Scientist: An arginine stands out among the acidic side chains on the helical face of our target, a DUF4259 domain-containing protein.

The target sequence is: MGSWGTGPFDNDDAMDFFGELELADPDKAMTRVRDVLVATVERPGCLEVSEANVAVAAAALVAAGRSRFARSGSQVVDEWLSTHRPHASQDDQELAIRALDRVCGTDSEWLELWQTAGKEQDVRACVENLKRVLSS

The starting nanobody, numbered sequentially rather than by an antibody scheme, is: EVQLVESGGGLVQAGGSLRLSCAASGFTASEHRVGWYRQAPGKQRVVVASIGMYGWINYPDSVKGRFTISRDNAKNTVYLQMNSLKPEDTAVYYCAKYKYLNGEPIFHWGQGTQVTVSS

Predicted starting complex, target first:
Amino acid sequence: MGSWGTGPFDNDDAMDFFGELELADPDKAMTRVRDVLVATVERPGCLEVSEANVAVAAAALVAAGRSRFARSGSQVVDEWLSTHRPHASQDDQELAIRALDRVCGTDSEWLELWQTAGKEQDVRACVENLKRVLSS
Amino acid sequence: EVQLVESGGGLVQAGGSLRLSCAASGFTASEHRVGWYRQAPGKQRVVVASIGMYGWINYPDSVKGRFTISRDNAKNTVYLQMNSLKPEDTAVYYCAKYKYLNGEPIFHWGQGTQVTVSS
Repeated sequence: MGSWGTGPFDNDDAMDFFGELELADPDKAMTRVRDVLVATVERPGCLEVSEANVAVAAAALVAAGRSRFARSGSQVVDEWLSTHRPHASQDDQELAIRALDRVCGTDSEWLELWQTAGKEQDVRACVENLKRVLSS
Repeated sequence: EVQLVESGGGLVQAGGSLRLSCAASGFTASEHRVGWYRQAPGKQRVVVASIGMYGWINYPDSVKGRFTISRDNAKNTVYLQMNSLKPEDTAVYYCAKYKYLNGEPIFHWGQGTQVTVSS
């Protein structure tokens, strides 16, 4: 797993996902974010680690769309947000929370990977912080 | 070993069309962001089309409606159809894949193919 931390954009999966958004205008970027979150919530069977990494990044972008003070944890992403900050609706917030619950659920390999790395509590704290921003 | 080989460039009159091909080997093109870039004399290399692993396609306004990127997964090949060509489209066109590795953006470039549009 190409990862250097426990934040939403501290992995290669998240940054590759961001790379596919950065050329789109904010409305198109948010539509793509919603598509990822819907796919996560509706994913039948076991959620793969790379899918979960992307879902957490997508949820972080929704959180950034709700608060101009929310930071992504990546300077590259935050610079993009300074000129492309999308608008996130309440429906987007609820969708992102559902996706985060799916990521942390029993039919997901994501937490087991982080537990093996000794970082489960750090990633749970990251998710709970995102949910707090999304609920405010 | 990752390789991208461009072909299809040449000389064409304004208003004409060209189709560029980018044959990829050493990776699966549908699992990466692959794009077409161009570099005019004295200018920076800029993206003119990209297609990613989610199937999302992007074009800058300068070529939107005239250029079309596509991918043939069976041939592991990415194409750029260029219609209604203008002299300002004259450039070396490059194919590249782009992916993060350990937090760094890594490009793999082809050698480029010259496109010249005469007025």

How does it meet that arginine?

Colleague: Every structure and binding outcome here is computed, not measured. The arginine is target Arg32, which hydrogen-bonds to Asn58 and the Ile57 backbone in the binder's CDR2 loop. Binder Trp56 lies against it and, along with Tyr54, covers target Phe17 and Glu20. Arg33 in CDR1 and Lys99 in CDR3 form salt bridges with target Glu22 and Asp16, respectively.

Scientist: With that design as the parent, how would you categorise Arg33Tyr/Met53Ile/Tyr54Phe/Ile57Thr?

Colleague: Strongly affinity-reducing, by prediction. Tyrosine cannot replace the salt bridge from binder Arg33 to target Glu22, but the mutant has no reliable pose, so the cause is uncertain.

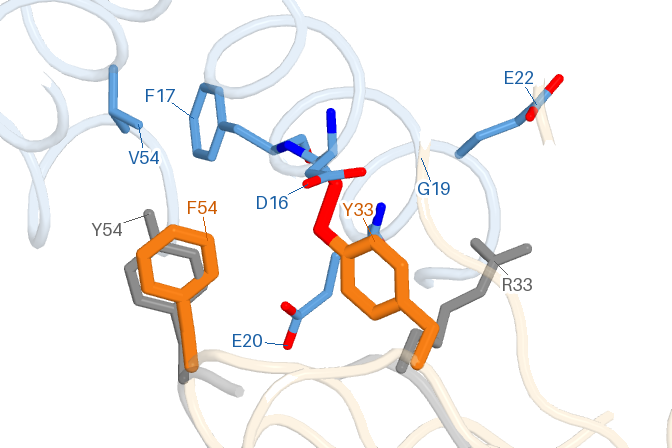
Arg33Tyr and Tyr54Phe near target Phe17, Glu20 and Glu22, with old side chains gray, new ones orange and target residues blue. These views use one predicted model apiece and draw its polar contacts as dashes; only those that persist from model to model count as bonds in the text.

Scientist: In what direction, if any, would Arg33Gln/Leu101Arg/Asn102Arg move binding?

Colleague: Predicted binding stays about put, so the parent stands. Binder Gln33 rests on target Glu20 without bridging to Glu22, which now hydrogen-bonds to binder Tyr100. Binder Arg102 reaches target Trp4, while some contact with target Asp12 goes. Gains and losses may cancel.

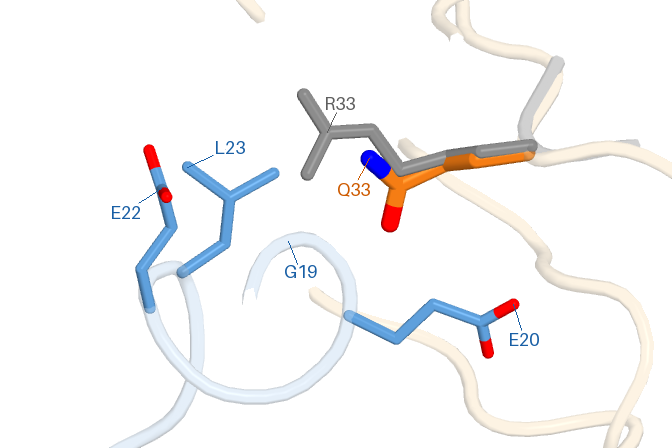
Arg33Gln beside target Gly19, Glu20, Glu22 and Leu23.

Scientist: Arg33Tyr/Met53Arg/Leu101Arg/Asn102Gly: good idea or bad for binding?

Colleague: Bad; predicted binding drops. Binder positions 53 and 102 keep their backbone hydrogen bonds, which need no particular side chain. Tyr33 settles against target Glu20 and Leu23, perhaps too little compensation for the lost bridge to Glu22.

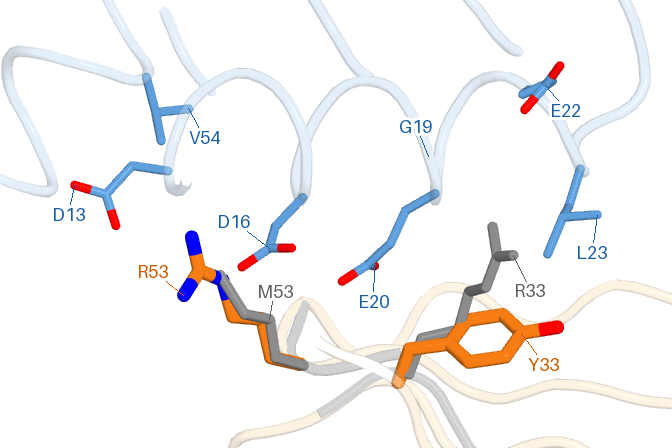
Arg33Tyr and Met53Arg with target Asp16, Glu20, Glu22 and Leu23.

Scientist: Which category fits Trp56Tyr?

Colleague: Affinity-reducing, in the model. Tryptophan spans target Phe17, Glu20, Leu21, Arg32 and Val36. Tyrosine keeps only Arg32 of these and hydrogen-bonds to target Asp35. That polar bond apparently cannot replace the larger ring's coverage.

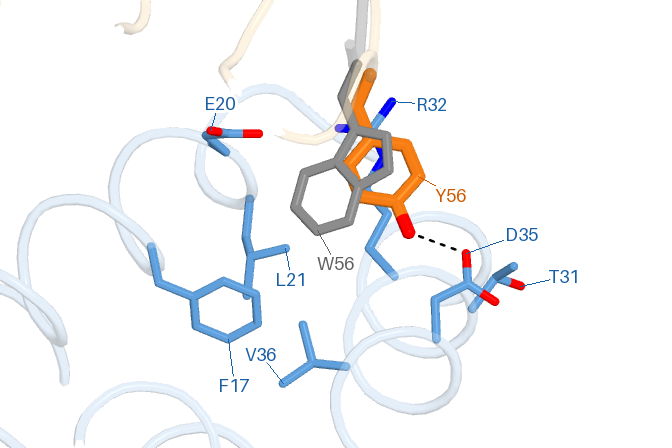
Trp56Tyr among target Phe17, Leu21, Arg32, Asp35 and Val36.

Scientist: Which way would Ala29Leu/Met53Arg/Pro105Leu move binding?

Colleague: Sharply downward, the prediction says, with no dependable placement. Binder Ala29 and Pro105 have no steady target contact, and Met53 bonds through its backbone, so the contacts don't explain this.

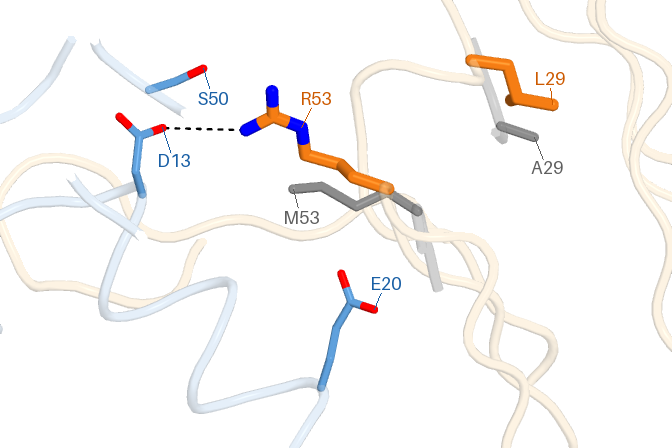
Met53Arg and Ala29Leu with target Asp13, Glu20 and Ser50.

Scientist: Is Asn58Tyr/Lys99His/Tyr100Ile a good idea or a bad one?

Colleague: Bad; modelled binding falls steeply, and the pose is unresolved. The mutations replace side chains that engage target Arg32, Asp16 and Met15, so both CDR2 and CDR3 may suffer.

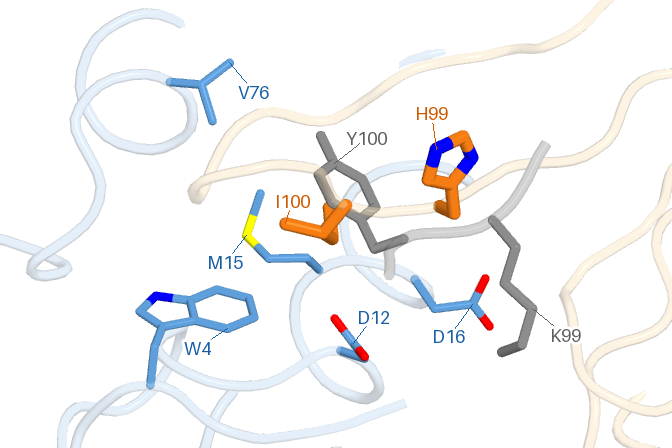
Tyr100Ile and Lys99His near target Asp12, Met15 and Asp16.

Scientist: How would you class Gly52Tyr/Asn58Val/Leu101Asn?

Colleague: As strongly affinity-reducing in the prediction, with no trustworthy pose. Valine's side chain cannot hydrogen-bond to target Arg32, and a ring replacing glycine might crowd target Glu20.

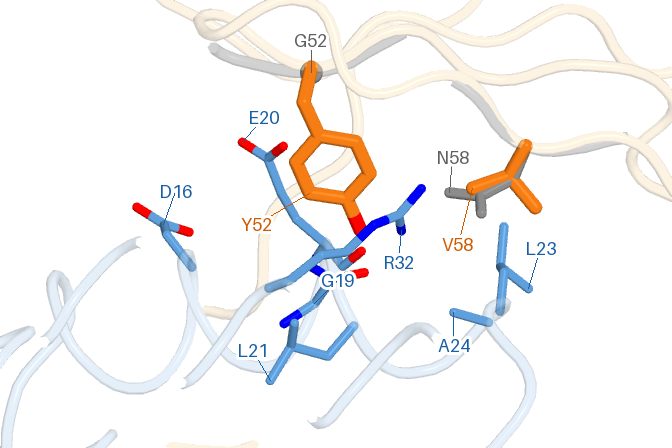
Asn58Val and Gly52Tyr laid onto the parent's pose, near target Glu20, Leu23 and Arg32.

Scientist: Where would Arg33Gln/Tyr98Arg/Lys99Tyr/Asn102Arg take binding?

Colleague: Upward, as modelled, and this mutant becomes the parent. Binder Tyr98 only grazes target Glu22, whereas Arg98 takes over the salt bridge from position 33. Gln33 still bonds to the target's Gly19 backbone, Arg102 meets target Trp4, and Tyr100 gains target Glu22 and Val76. Together these seem to outweigh losing Lys99's bridge to target Asp16.

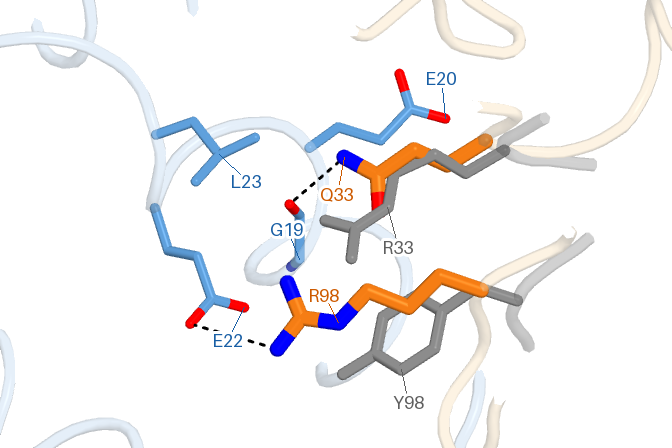
Arg33Gln and Tyr98Arg beside target Gly19, Glu20 and Glu22.

Scientist: Good or bad for binding: Ser50Gly/Asn58Asp/Tyr99Phe/Tyr100Trp?

Colleague: Bad; expected affinity drops. Binder Asp58 pairs with target Lys28 and Arg32, and Trp100 reaches target Phe18. However, Tyr100's hydrogen bond to target Glu22 disappears, as does Ile57's to Arg32. No single mutation can be blamed.

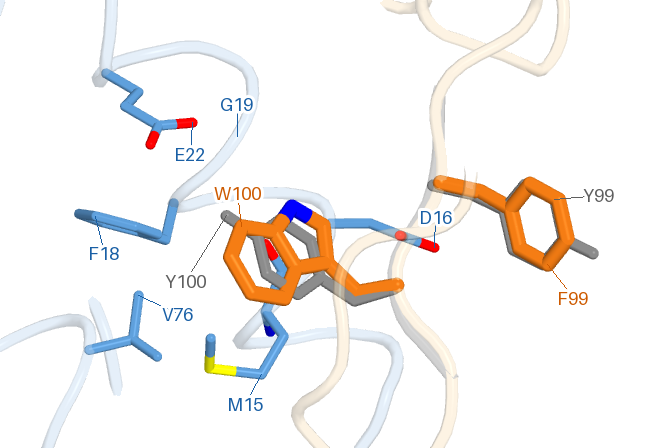
Tyr100Trp and Tyr99Phe with target Met15, Asp16, Phe18 and Glu22.

Scientist: Categorise Gln33Leu/Trp56Leu/Arg98Tyr/Tyr100Met.

Colleague: Predicted to be strongly affinity-reducing. No clear pose emerges, plausibly because the binder gives up both its broad tryptophan ring and the side chains holding target Glu22.

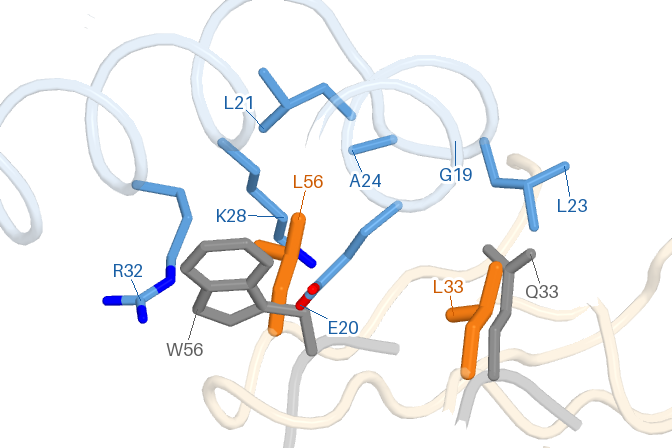
Trp56Leu and Gln33Leu near target Gly19, Glu20, Leu21 and Arg32.

Scientist: And the direction for Gly52Asn/Trp56Pro/Tyr100Arg/Leu101Ile?

Colleague: Far downward in computed binding, without a settled pose. The binder loses the aromatic rings at 56 and 100, and proline may also distort CDR2.

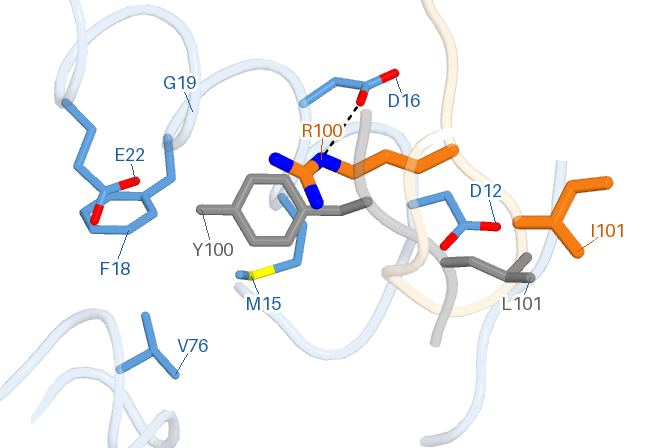
Tyr100Arg and Leu101Ile with target Asp12, Met15, Glu22 and Val76.

Scientist: Is Asn58Ile alone a good idea or a bad one?

Colleague: Bad; predicted binding drops a long way. Isoleucine touches target Leu23 and Ala24 but loses the hydrogen bond to Arg32. Although contacts appear elsewhere, that arginine seems to need a polar partner here.

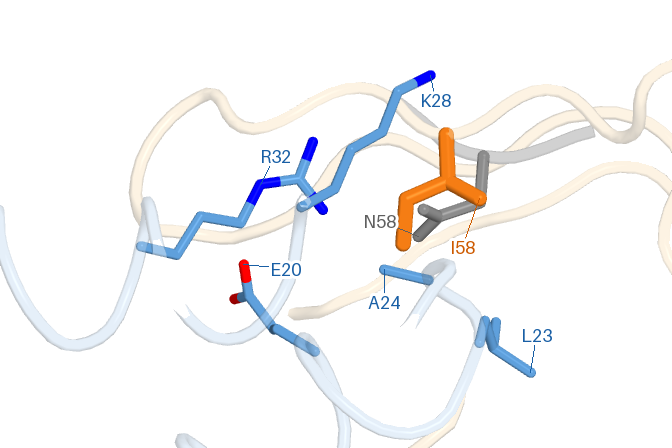
Asn58Ile beside target Leu23, Ala24 and Arg32.

Scientist: What category does Gly52His fall into?

Colleague: Strongly affinity-reducing, according to the model, which cannot place it reliably. Binder Gly52 just brushes target Glu20. There may be no room for a bulky side chain, or the loop may need glycine's flexibility.

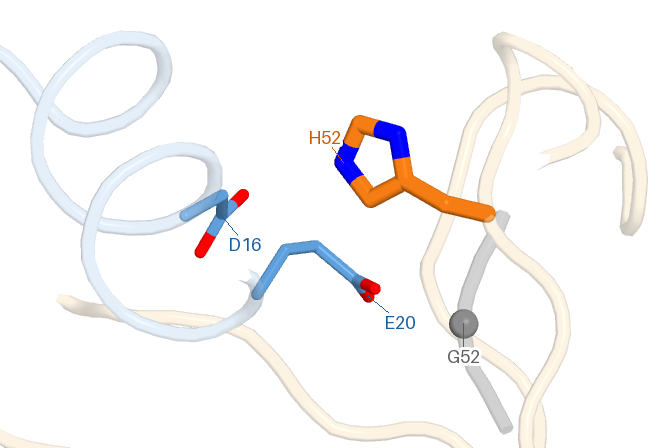
Gly52His near target Asp16 and Glu20.

Scientist: Would Gln33Leu/Met53Lys/Ile57Thr/Leu101Arg shift binding either way?

Colleague: Modelled binding holds roughly steady, and the parent stays. The backbone bonds at binder 53 and 57 survive. Leu33 trades the hydrogen bond to target Gly19 for contact with Glu20 and Leu23. Binder Lys64 gains a bridge to target Asp25, while binder Val47 leaves target Leu23.

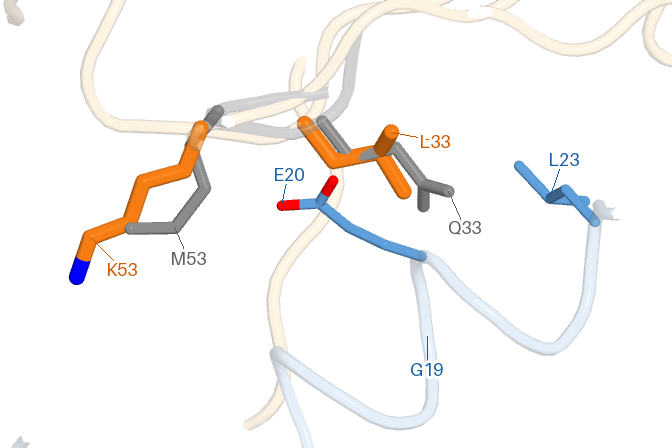
Gln33Leu and Met53Lys with target Gly19, Glu20 and Leu23.

Scientist: Asn58Asp by itself: good idea or bad?

Colleague: Good; predicted affinity rises, making this the parent. Aspartate is about asparagine's size and stays against target Leu23, but its charge allows salt bridges with target Lys28 and Arg32. That probably outweighs binder Trp56 slipping off target Leu21. The earlier setback with Asp58 therefore likely reflects the mutations accompanying it.

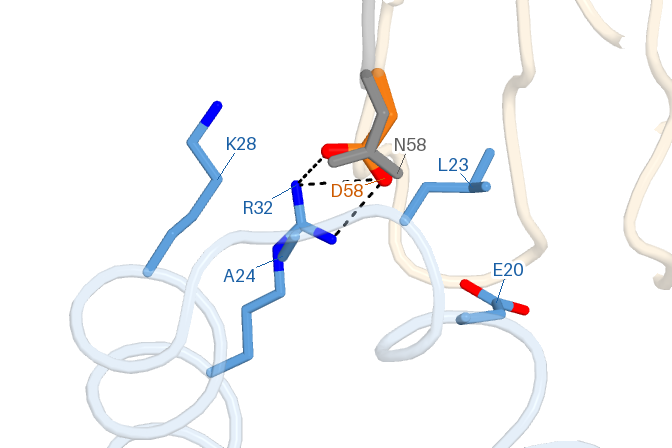
Asn58Asp beside target Leu23, Lys28 and Arg32.

Scientist: How would you categorise Gln33Arg/Tyr99His/Leu101Arg?

Colleague: Affinity-enhancing, by prediction, so it is carried forward. Binder position 33 swaps its bond to target Gly19 for a salt bridge with Glu20, despite nearing the positive target Arg32. Binder Asp58 loses target Lys28, and Trp56 loses target Val36. His99 and Arg101 hardly reach the target, though extra positive charge may suit its acidic surface. The credit cannot be divided among them.

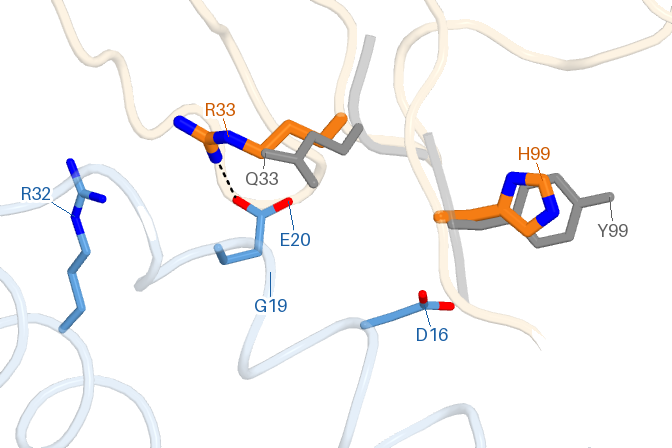
Gln33Arg and Tyr99His with target Asp16, Gly19, Glu20 and Arg32.

Scientist: Which design comes out best overall?

Colleague: That mutant, with a confidently modelled interface and far better predicted binding than the start. Position 33 is arginine again, so the net change is Asn58Asp/Tyr98Arg/Lys99His/Leu101Arg/Asn102Arg.

Its sequence is: EVQLVESGGGLVQAGGSLRLSCAASGFTASEHRVGWYRQAPGKQRVVVASIGMYGWIDYPDSVKGRFTISRDNAKNTVYLQMNSLKPEDTAVYYCAKRHYRRGEPIFHWGQGTQVTVSS

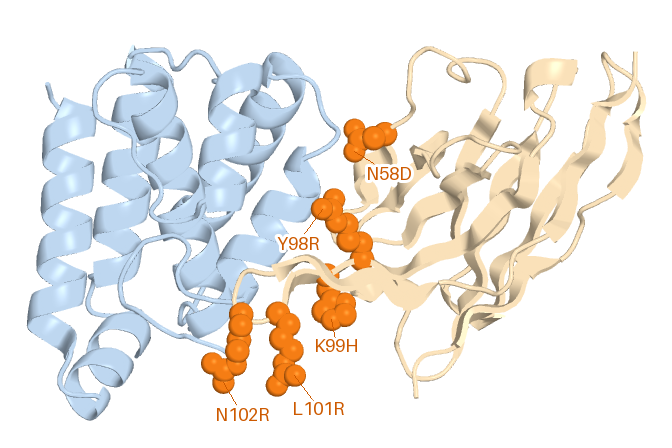
The final complex, with the target pale blue, the binder pale orange and side chains that differ from the start as orange spheres.

Scientist: So what does this target want from a binder?

Colleague: The predictions favor aromatic packing flanked by matched charges. Binder Tyr54 and Trp56 cover target Phe17 and Glu20, while binder Tyr100 lies on target Met15, Phe18 and Val76 and hydrogen-bonds to Glu22. A small acid at binder 58 suits target Arg32. Arginines at 33, 98 and 102 meet target Glu20, Glu22 and Trp4, respectively, though their support comes only from combined mutations. Binder positions 53, 57, 100 and 102 add backbone hydrogen bonds.

The clearest things to avoid, each predicted from a single mutation, are bulk at binder Gly52, a smaller ring at Trp56 and a hydrophobic side chain at 58.